The starting design was a 75-residue minibinder that met its target, a DUF4440 domain-containing protein from Actinomycetes, with two helices.

Target sequence: MTEIRTADAAERAAILALEATRQQALVDGDLDTLARIFDDRLVHIHAPGVVHDKAMLLEHVGTRRAYRSIERGGLDIRVVGDVAIVTGPIVNELANPDGSMRTQQGVVTQVVVRGASDEAGAGADAAWRFLNFQLTPRGDEVWGKVPSEQRTTAEPAEPAAAVDSAGEAAR

Starting design: MRRRKPTQGEIASAILDLAHAHEALKEGAPPERVRRMLREIRRLYPNVDPRRDPEIREVFKKDPEIFEELLRLLG

In silico complex, binder last:
């Protein structure tokens, strides 16, 4: 019976290196690297609930080149046999189709697997591959939107930031 | 004016970008910015029709007022 345990130091280092590789490849649009580190059965669940398989995600990355930066906080890594579960925060800076930017933050569960094809590679990326990614977005609102919790505010549509710049110069 | 059936990947990626336009509208972004996002979505996914695609309608059915406004801005 395989028990769940905290990743040991070597496993943790390898999985952190794999995650760093994923981040850089997404920012660079490096489809060859992504194709190597993604398992052929990858399931990627985006914050809005859209699901991509490996081929769809690679096509999307190549078309959109949306990732500008990715930051992670502390990652919890648990291992069950040849599977690891990685949980922790994320902050993405993303470009929208029109070139405007958005910040996406949340908590991610990722699943990685090892030992499939090339254990002899000895490199970190040869040992572990991504199998699943799911981002739960963080926001101020909870599920089921309670109308009164948005409190009284008029719609501040981008409150006059230009005016604030000019006013600040006067002080 | 092309009438090719979209692939599942095109539909999924269009939904992803539409969801971000939907969120921008919900957060009060200026309508002209949302129109520009929708123009780019139409250019990226010319075979996807948000008004007629049943999967797109299913995804946005929980916020139908905002989705109808998106469709109005799309033209």
């Amino acid at each position: 019976m395989t028990e769940i345990r905290t990743a040991d130091a070597a496993e943790r280092a390898a999985i952190l290196a794999l995650e760093a590789t994923r981040q850089q490849a997404l920012v660079d649009g490096d489809l060859d690297t992504l194709a190597r580190i993604f398992d052929d059965r990858l399931v990627h669940i985006h914050a809005p609930g859209v699901v991509h398989d490996k081929a769809m995600l690679l096509e999307h990355v190549g078309t959109r080149r949306a990732y500008r930066s990715i930051e992670r906080g502390g990652l919890d890594i648990r291992v069950v046999g040849d599977v690891a579960i990685v949980t922790g925060p994320i902050v993405n800076e993303l470009a929208n189709p029109d070139g405007s930017m958005r910040t996406q933050q949340g908590v991610v569960t990722q699943v990685v697997v090892r030992g499939a094809s090339d254990e002899a590679g000895a490199g970190a990326d040869a040992a572990w591959r991504f199998l699943n990614f799911q981002l739960t977005p963080r926001g101020d609102e909870v599920w089921g939107k309670v109308p009164s919790e948005q409190r009284t505010t008029a719609e501040p549509a981008e409150p006059a930031a230009a005016v604030d710049s000019a006013g600040e110069a006067a002080r | 004016m092309r009438r090719r059936k979209p692939t599942q990947g095109e539909i999924a990626s269009a939904i992803l970008d539409l969801a971000h336009a939907h969120e921008a509208l919900k957060e009060g972004a200026p309508p002209e910015r949302v129109r520009r996002m929708l123009r780019e979505i139409r250019r990226l996914y010319p075979n996807v029709d948000p008004r007629r695609d049943p999967e797109i309608r299913e995804v946005f059915k929980k916020d139908p007022e905002i989705f109808e406004e998106l469709l109005r801005l799309l033209g």

All structures and outcomes described here were computed, and no binding was tested in the laboratory.

On the binder's first helix, Ser13 hydrogen-bonded to target His52 and His60, while Ile15, Leu16 and Ala19 covered a patch formed by target His46, Pro48, Val50 and His60. Binder Asp17 made a salt bridge with target Arg64, and binder His20 a hydrogen bond with target Arg102. On the second helix, Arg36, Met37, Glu40 and Ile41 lay along the target's Asn96–Pro97–Asp98 stretch, with Leu44 against target Thr63. Each variant was made from the working design, the best so far, and compared with it. Mutations always refer to binder residues.

The first variant was Ser13→Leu/Glu40→Gln. Ser13 had bonded to the two target histidines, and Glu40 had rested on target Pro97 and Asp98. Predicted binding was greatly reduced, and the binder could not be placed reliably. Leucine has no hydroxyl to continue serine's hydrogen bonds, a plausible cause, although the glutamine may have contributed.

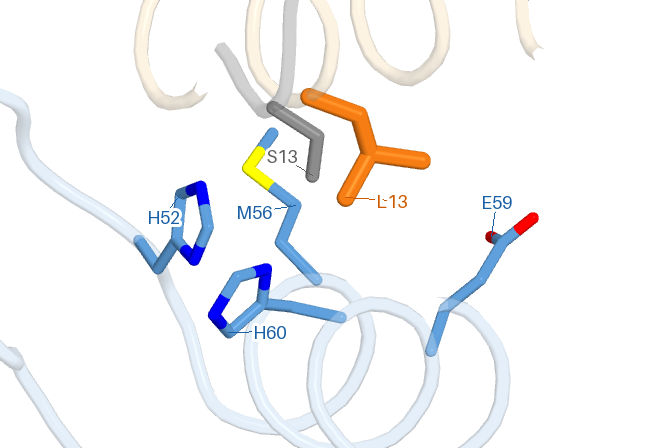
Ser13→Leu near target His52 and His60, with the old side chain gray, the new one orange and target residues blue. The close-ups each come from a single predicted structure, whose polar contacts are dashed; the discussion ignores those that don't recur across predictions.

In Glu27→Ala/Glu40→Ala, Glu27 had made no lasting target contact, whereas Glu40 had touched target Pro97 and Asp98. Predicted affinity increased, and this became the working design. The binder shifted, with Ala40 against the same target residues and Ala27 still out of contact. Removing a negative charge beside target Asp98 may have relieved repulsion, but the effects of the two mutations cannot be separated.

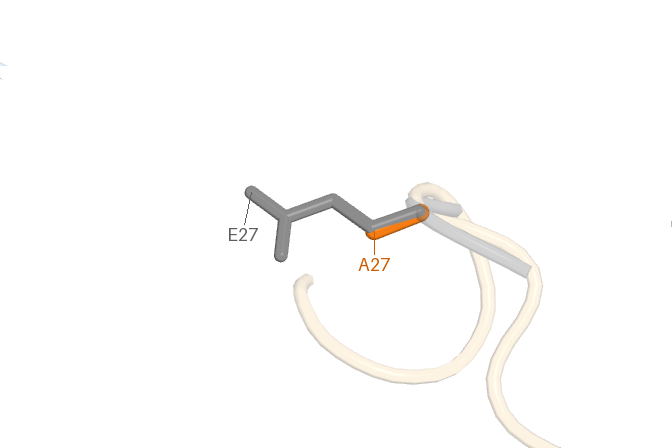
Glu27→Ala, with the old binder laid onto the new pose and no target residue close enough to draw.

Next came Leu16→Phe/Met37→His. Leu16 had nestled among target His46, Pro48, Val50 and His60, while Met37 only grazed target Asp98. Computed binding went down sharply. Phe16 kept the leucine's neighbours, and His37 hydrogen-bonded to target Asp98 and touched target Trp143, but binder Ser13 lost its bond to target His52. The larger ring may have disturbed the first helix's fit. New contacts in one place can come at a cost in another.

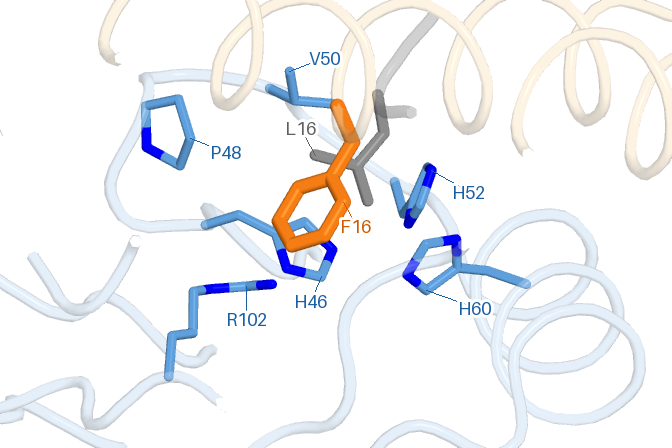
Leu16→Phe among target His46, Pro48, Val50, His52 and His60.

Asp17→Phe/Ala19→Met replaced the salt-bridge partner of target Arg64 and a small residue touching target Pro48. This variant was expected to be a far weaker binder, and no dependable arrangement of the complex emerged. Phenylalanine cannot balance arginine's charge, and methionine may have needed more room than was available beside the proline.

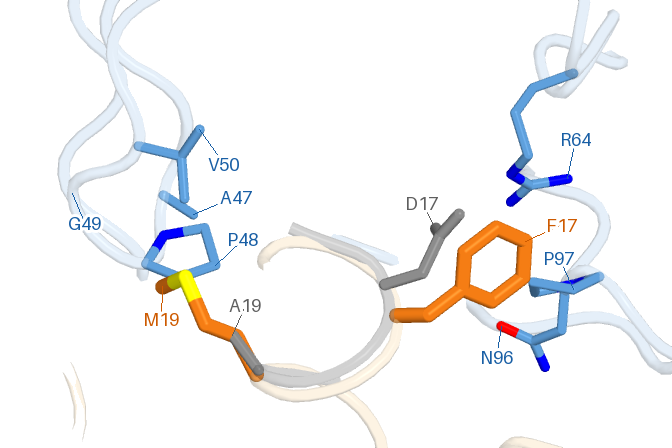
Asp17→Phe/Ala19→Met laid onto the earlier pose, near target Pro48, Arg64 and Pro97.

Pro31→Ala/Ile41→Leu changed the second helix, where Pro31 had no regular target partner and Ile41 leaned on target Pro97. The pair was predicted to be very harmful. Leu41 only brushed the proline, and Ala31 stayed clear of the target. Leucine branches differently from isoleucine, which may have loosened the fit, but that small difference hardly explains so large a drop. Losing Pro31 could also have affected the binder's own shape.

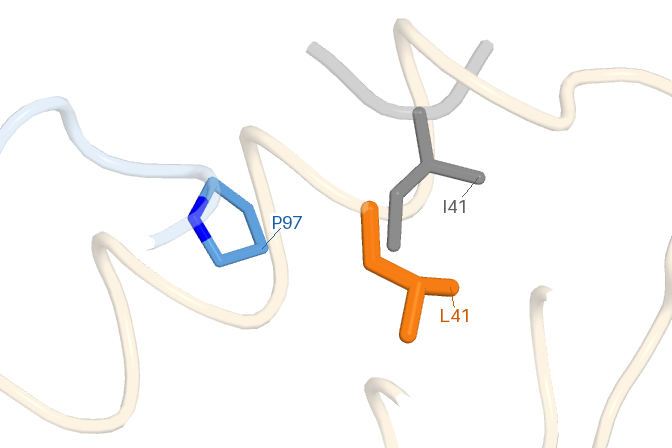
Ile41→Leu beside target Pro97.

Ser13→Arg/His22→Tyr altered the serine bonded to target His52 and His60, along with a histidine outside the interface. Predicted affinity decreased steeply, leaving the binder's position uncertain. Arginine can donate hydrogen bonds, but it is probably too long for a spot where serine reached its partners so close to the backbone.

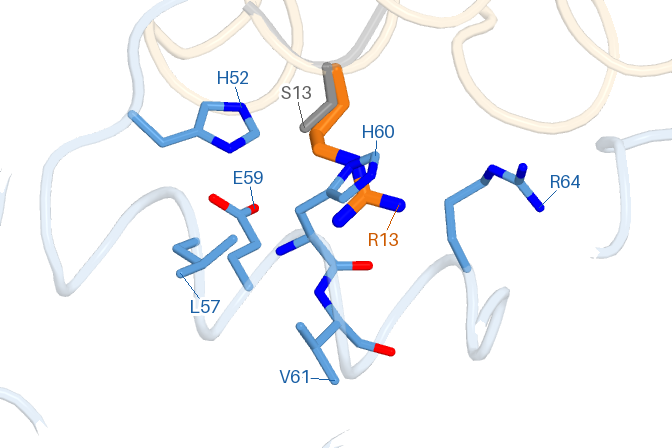
Ser13→Arg laid onto the earlier pose, near target His52, Glu59, His60 and Arg64.

In Leu16→Arg/Leu44→Arg, the first leucine had occupied the patch around target Pro48 and Val50, and the second now lay against target Pro97. Computed binding fell a long way, with no trustworthy model of the complex. Both mutations put charge where nonpolar contacts had been. Burying a charge costs it its surrounding water, and target Arg64 may have added repulsion.

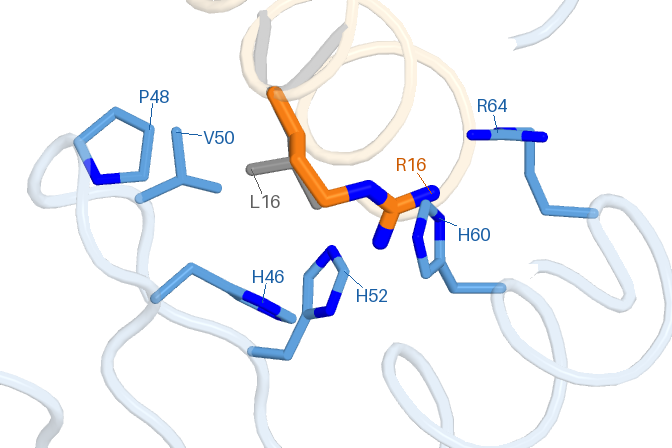
Leu16→Arg laid onto the earlier pose, near target His46, Pro48, Val50, His60 and Arg64.

The variant Ala19→Glu/Arg36→Ser changed the contact with target Pro48 and an arginine that, in the working design, formed a salt bridge with target Asp98. Predicted binding was much reduced, and the binder found no convincing placement. Serine cannot replace that charge pairing, and glutamate, like methionine earlier, may have been too large for position 19.

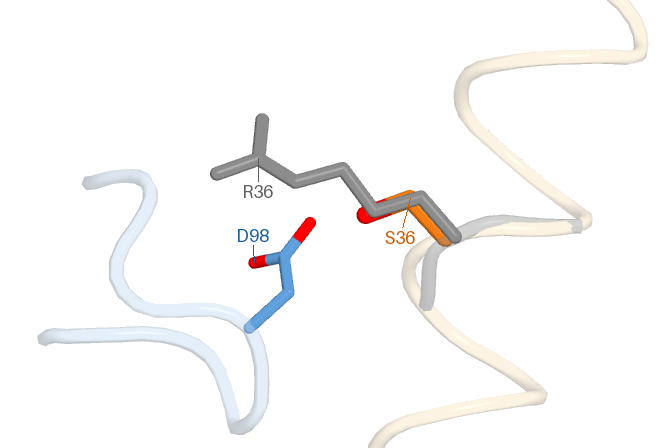
Arg36→Ser laid onto the earlier pose, beside target Asp98.

Leu16→Gln/Arg36→His revisited the leucine over target Pro48 and Val50 and the arginine paired with target Asp98. A far weaker binder was expected, and its orientation was unresolved. Glutamine is near leucine in size but polar, so it probably suited the patch poorly. Histidine, shorter than arginine and mostly uncharged, was also unlikely to preserve the salt bridge.

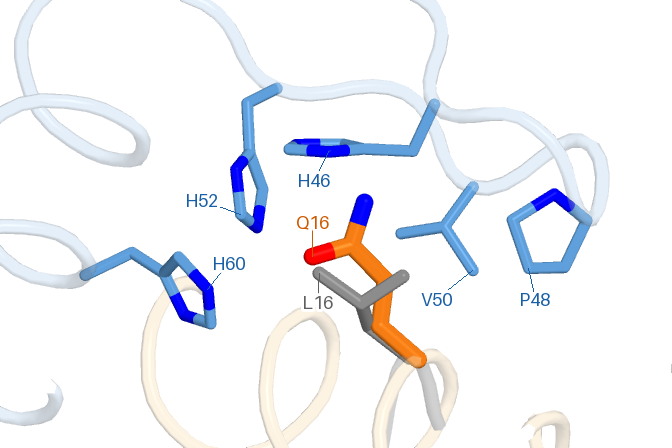
Leu16→Gln laid onto the earlier pose, among target His46, Pro48, Val50 and His60.

Ser13→Asn/Tyr45→Lys changed the partner of target His52 and His60, plus a loop tyrosine that skimmed target His60 and Arg64. These mutations were predicted to be strongly harmful, and the modelled placement was unreliable. Asparagine is polar, but its amide may not have matched the geometry of serine's hydroxyl. Lysine could also have been repelled by target Arg64.

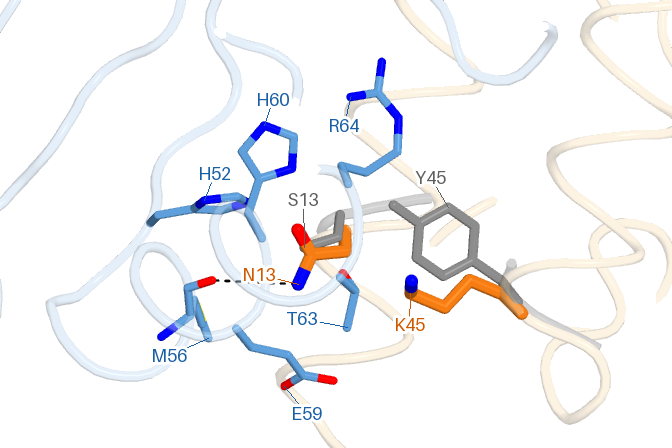
Ser13→Asn/Tyr45→Lys near target His52, His60, Thr63 and Arg64.

Ser13→Ala/Ala40→Gly trimmed the serine bonded to the target histidines and the alanine on target Pro97 and Asp98. Predicted affinity dropped markedly. The binder shifted, and Ala13 touched target Glu59 and His60 without hydrogen bonding, while Gly40 scarcely reached its neighbours. Binder Ala12 gained a backbone hydrogen bond to target His52 and contact with target Met56, and binder Leu16 met that same histidine. These gains apparently did not offset the missing hydroxyl or glycine's poorer contact and tendency to loosen helices.

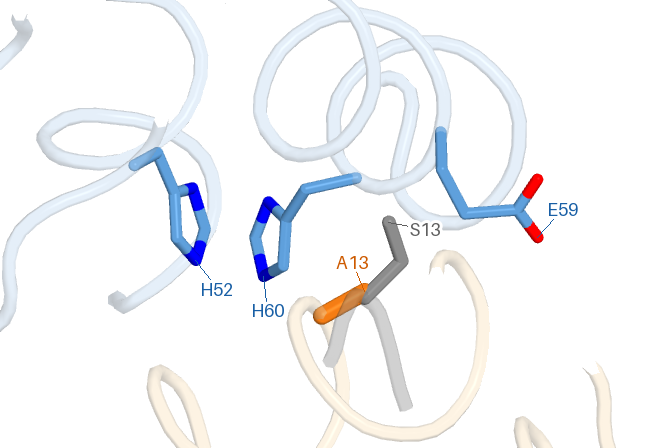
Ser13→Ala near target His52, Glu59 and His60.

In Gly9→Ser/His22→Trp, the glycine had only lightly touched target Met56 and Glu59, and the histidine had no steady partner. Computed binding went up, and both mutations entered the working design. The binder shifted, Ser9 settled against target Met56 and hydrogen-bonded to target Glu59, and binder Glu10 no longer sat close to that like-charged glutamate. Trp22 remained out of contact. The serine offers the more visible explanation, though it was never tried alone.

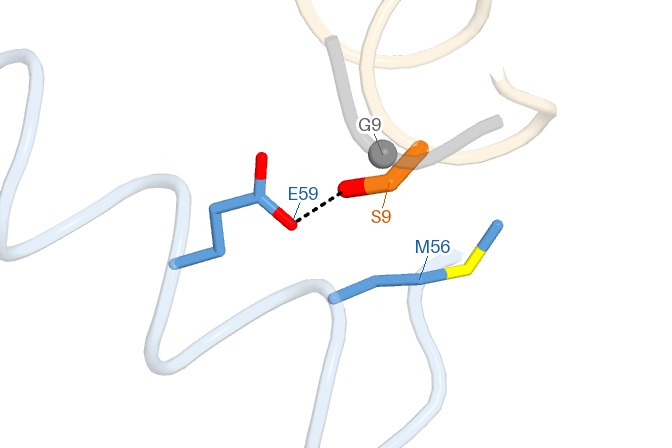
Gly9→Ser beside target Met56 and Glu59.

Lys26→Leu/Leu44→Met replaced a lysine away from the interface and the leucine on target Pro97. Predicted binding was reduced. Met44 reached target Thr63 and Arg64 as well as Pro97, and Leu26 made no lasting contact. Binder Glu10 again approached target Glu59, so repulsion may have played a part, as may methionine's greater flexibility, but the contacts give no clear answer.

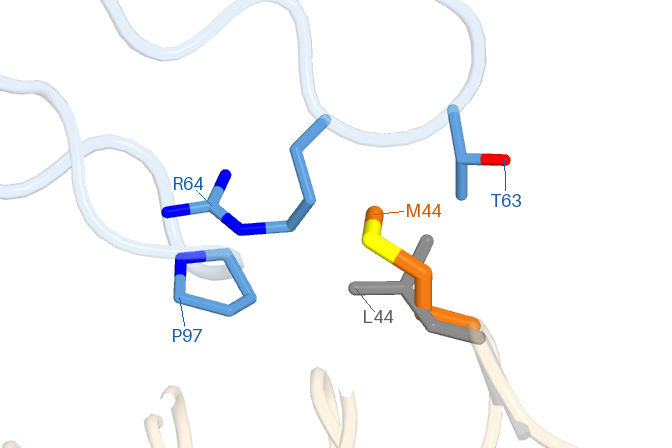
Leu44→Met among target Thr63, Arg64 and Pro97.

Ser13→Tyr/Met37→His followed. In the working design, Ser13 now hydrogen-bonded to target His60 alone, and Met37 rested on target Asn96. The variant was expected to bind much more weakly, and its position on the target was doubtful. Tyrosine has a hydroxyl, but carries it on a bulky ring that probably could not fit where serine had. His37 had appeared in an earlier unfavorable pair, so it may share responsibility.

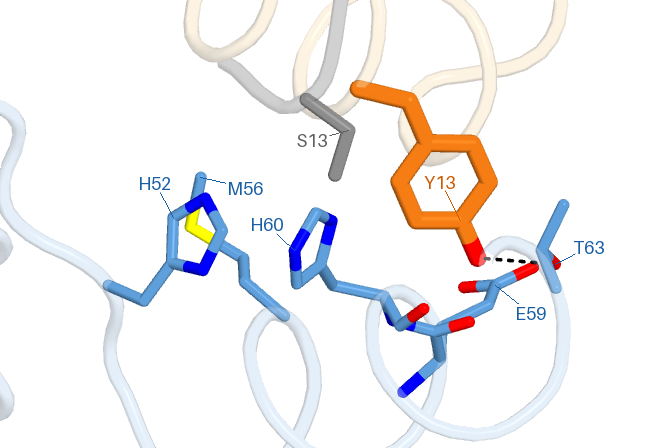
Ser13→Tyr near target His52, Met56, Glu59 and His60.

Ser9→Leu/Ala40→His changed the serine at target Met56 and Glu59 and the alanine at target Pro97 and Asp98. Computed binding plunged, and no credible complex was obtained. Leucine cannot hydrogen-bond to the glutamate, and both replacements added bulk where the working design made contact through small side chains.

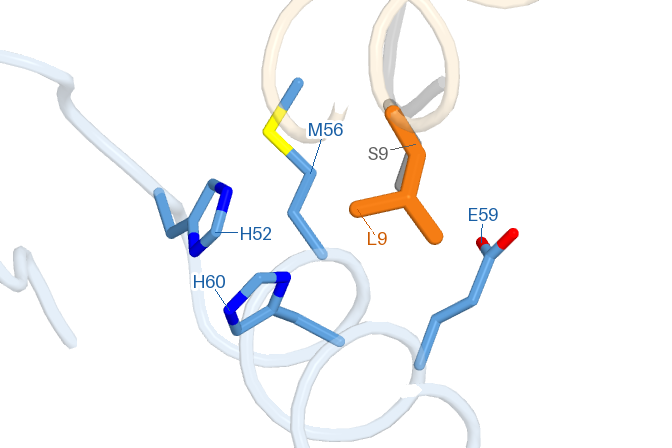
Ser9→Leu laid onto the earlier pose, near target Met56 and Glu59.

With Arg36→Tyr/Leu44→Trp, the residues replaced had formed the salt bridge to target Asp98 and a contact with target Pro97. Predicted affinity decreased greatly, and the binder's placement could not be trusted. Tyrosine lacks the positive charge, while tryptophan may have crowded the space between the second helix and the target.

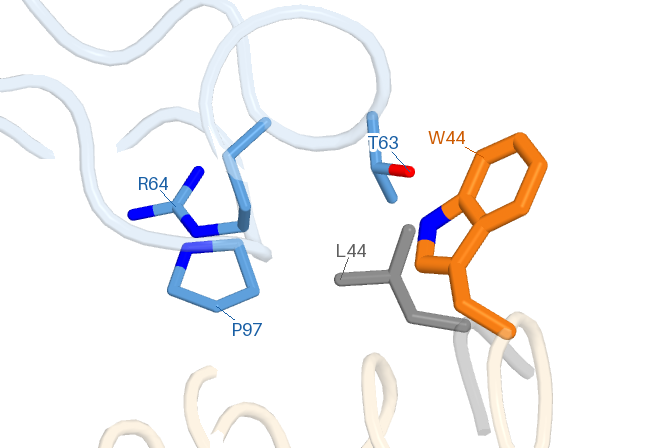
Leu44→Trp laid onto the earlier pose, near target Thr63, Arg64 and Pro97.

Gln8→Leu/Ala12→Glu altered the early part of the first helix. Gln8 had grazed target Met56, and Ala12 had lightly touched target Val50, Val51, His52 and Met56. The combination was predicted to be highly harmful. The binder shifted, and Leu8 lay against target Met56 while binder Ser9 lost contact with it. Glu12 only skimmed target Val50, Val51 and His52, so its charge may have been brought near a largely nonpolar surface without a good partner.

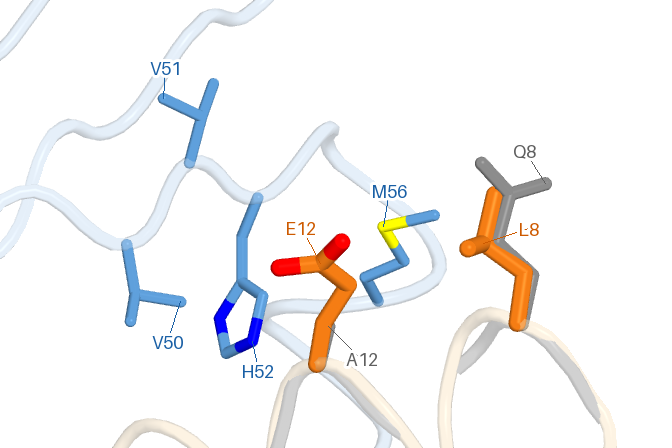
Gln8→Leu/Ala12→Glu near target Val50, Val51, His52 and Met56, with the old binder laid onto the new pose.

In Ile11→Leu/His20→Tyr, Ile11 had no consistent target contact, while His20 touched target Pro48 and Arg102 and hydrogen-bonded to the arginine. Predicted binding was improved, and the variant became the working design. Tyr20 still lay against both target residues but hydrogen-bonded to target Gln104 instead, and Leu11 stayed out of contact. The longer aromatic side chain may have fitted this site better, though the leucine could have helped indirectly. The gain came despite binder Glu10 returning close to target Glu59.

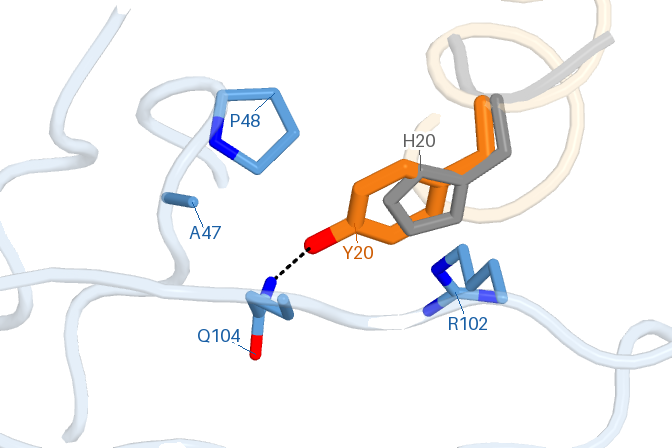
His20→Tyr near target Pro48, Arg102 and Gln104.

That variant was the best overall. It carried Gly9→Ser/Ile11→Leu/His20→Tyr/His22→Trp/Glu27→Ala/Glu40→Ala, had a confidently modelled interface and was expected to be a far stronger binder than the start.

Final design: MRRRKPTQSELASAILDLAYAWEALKAGAPPERVRRMLRAIRRLYPNVDPRRDPEIREVFKKDPEIFEELLRLLG

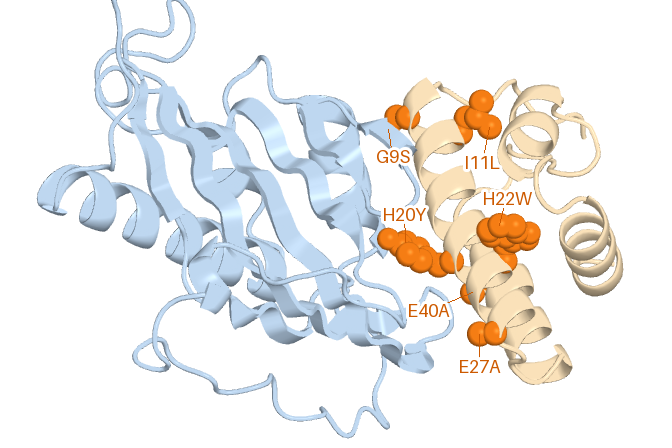
The final complex, with the target pale blue, the binder pale orange and side chains that differ from the start as orange spheres.

Because every mutation came in a pair, the preferences at single positions remain inferences. On the first helix, the predictions favor a small hydroxyl at binder position 13 for target His52 and His60, and leucine at 16 for the patch around target Pro48 and Val50, flanked by Ile15 and a small Ala19. Every variant that replaced Ser13 or Leu16 fared far worse in the predictions. They also favor serine at 9 for target Met56 and Glu59, an acidic residue at 17 for target Arg64, and tyrosine at 20 to lie against target Pro48 and Arg102 while reaching target Gln104.

On the second helix, the predictions favor a small, uncharged alanine at 40 and the nonpolar Met37, Ile41 and Leu44 along target Asn96 to Asp98. Arg36 seems worth keeping, since every variant replacing it lost predicted affinity, although its salt bridge to target Asp98 was not seen in the final interface.

The predictions argue against extra bulk at binder positions 9, 13, 19 and 40, polar or charged residues at 16, glutamate at 12, glycine in place of Ala40, and long charged or large aromatic side chains at 44. Above all, they favor preserving the close fit of the first helix, since extra contacts elsewhere did not make up for disturbing it.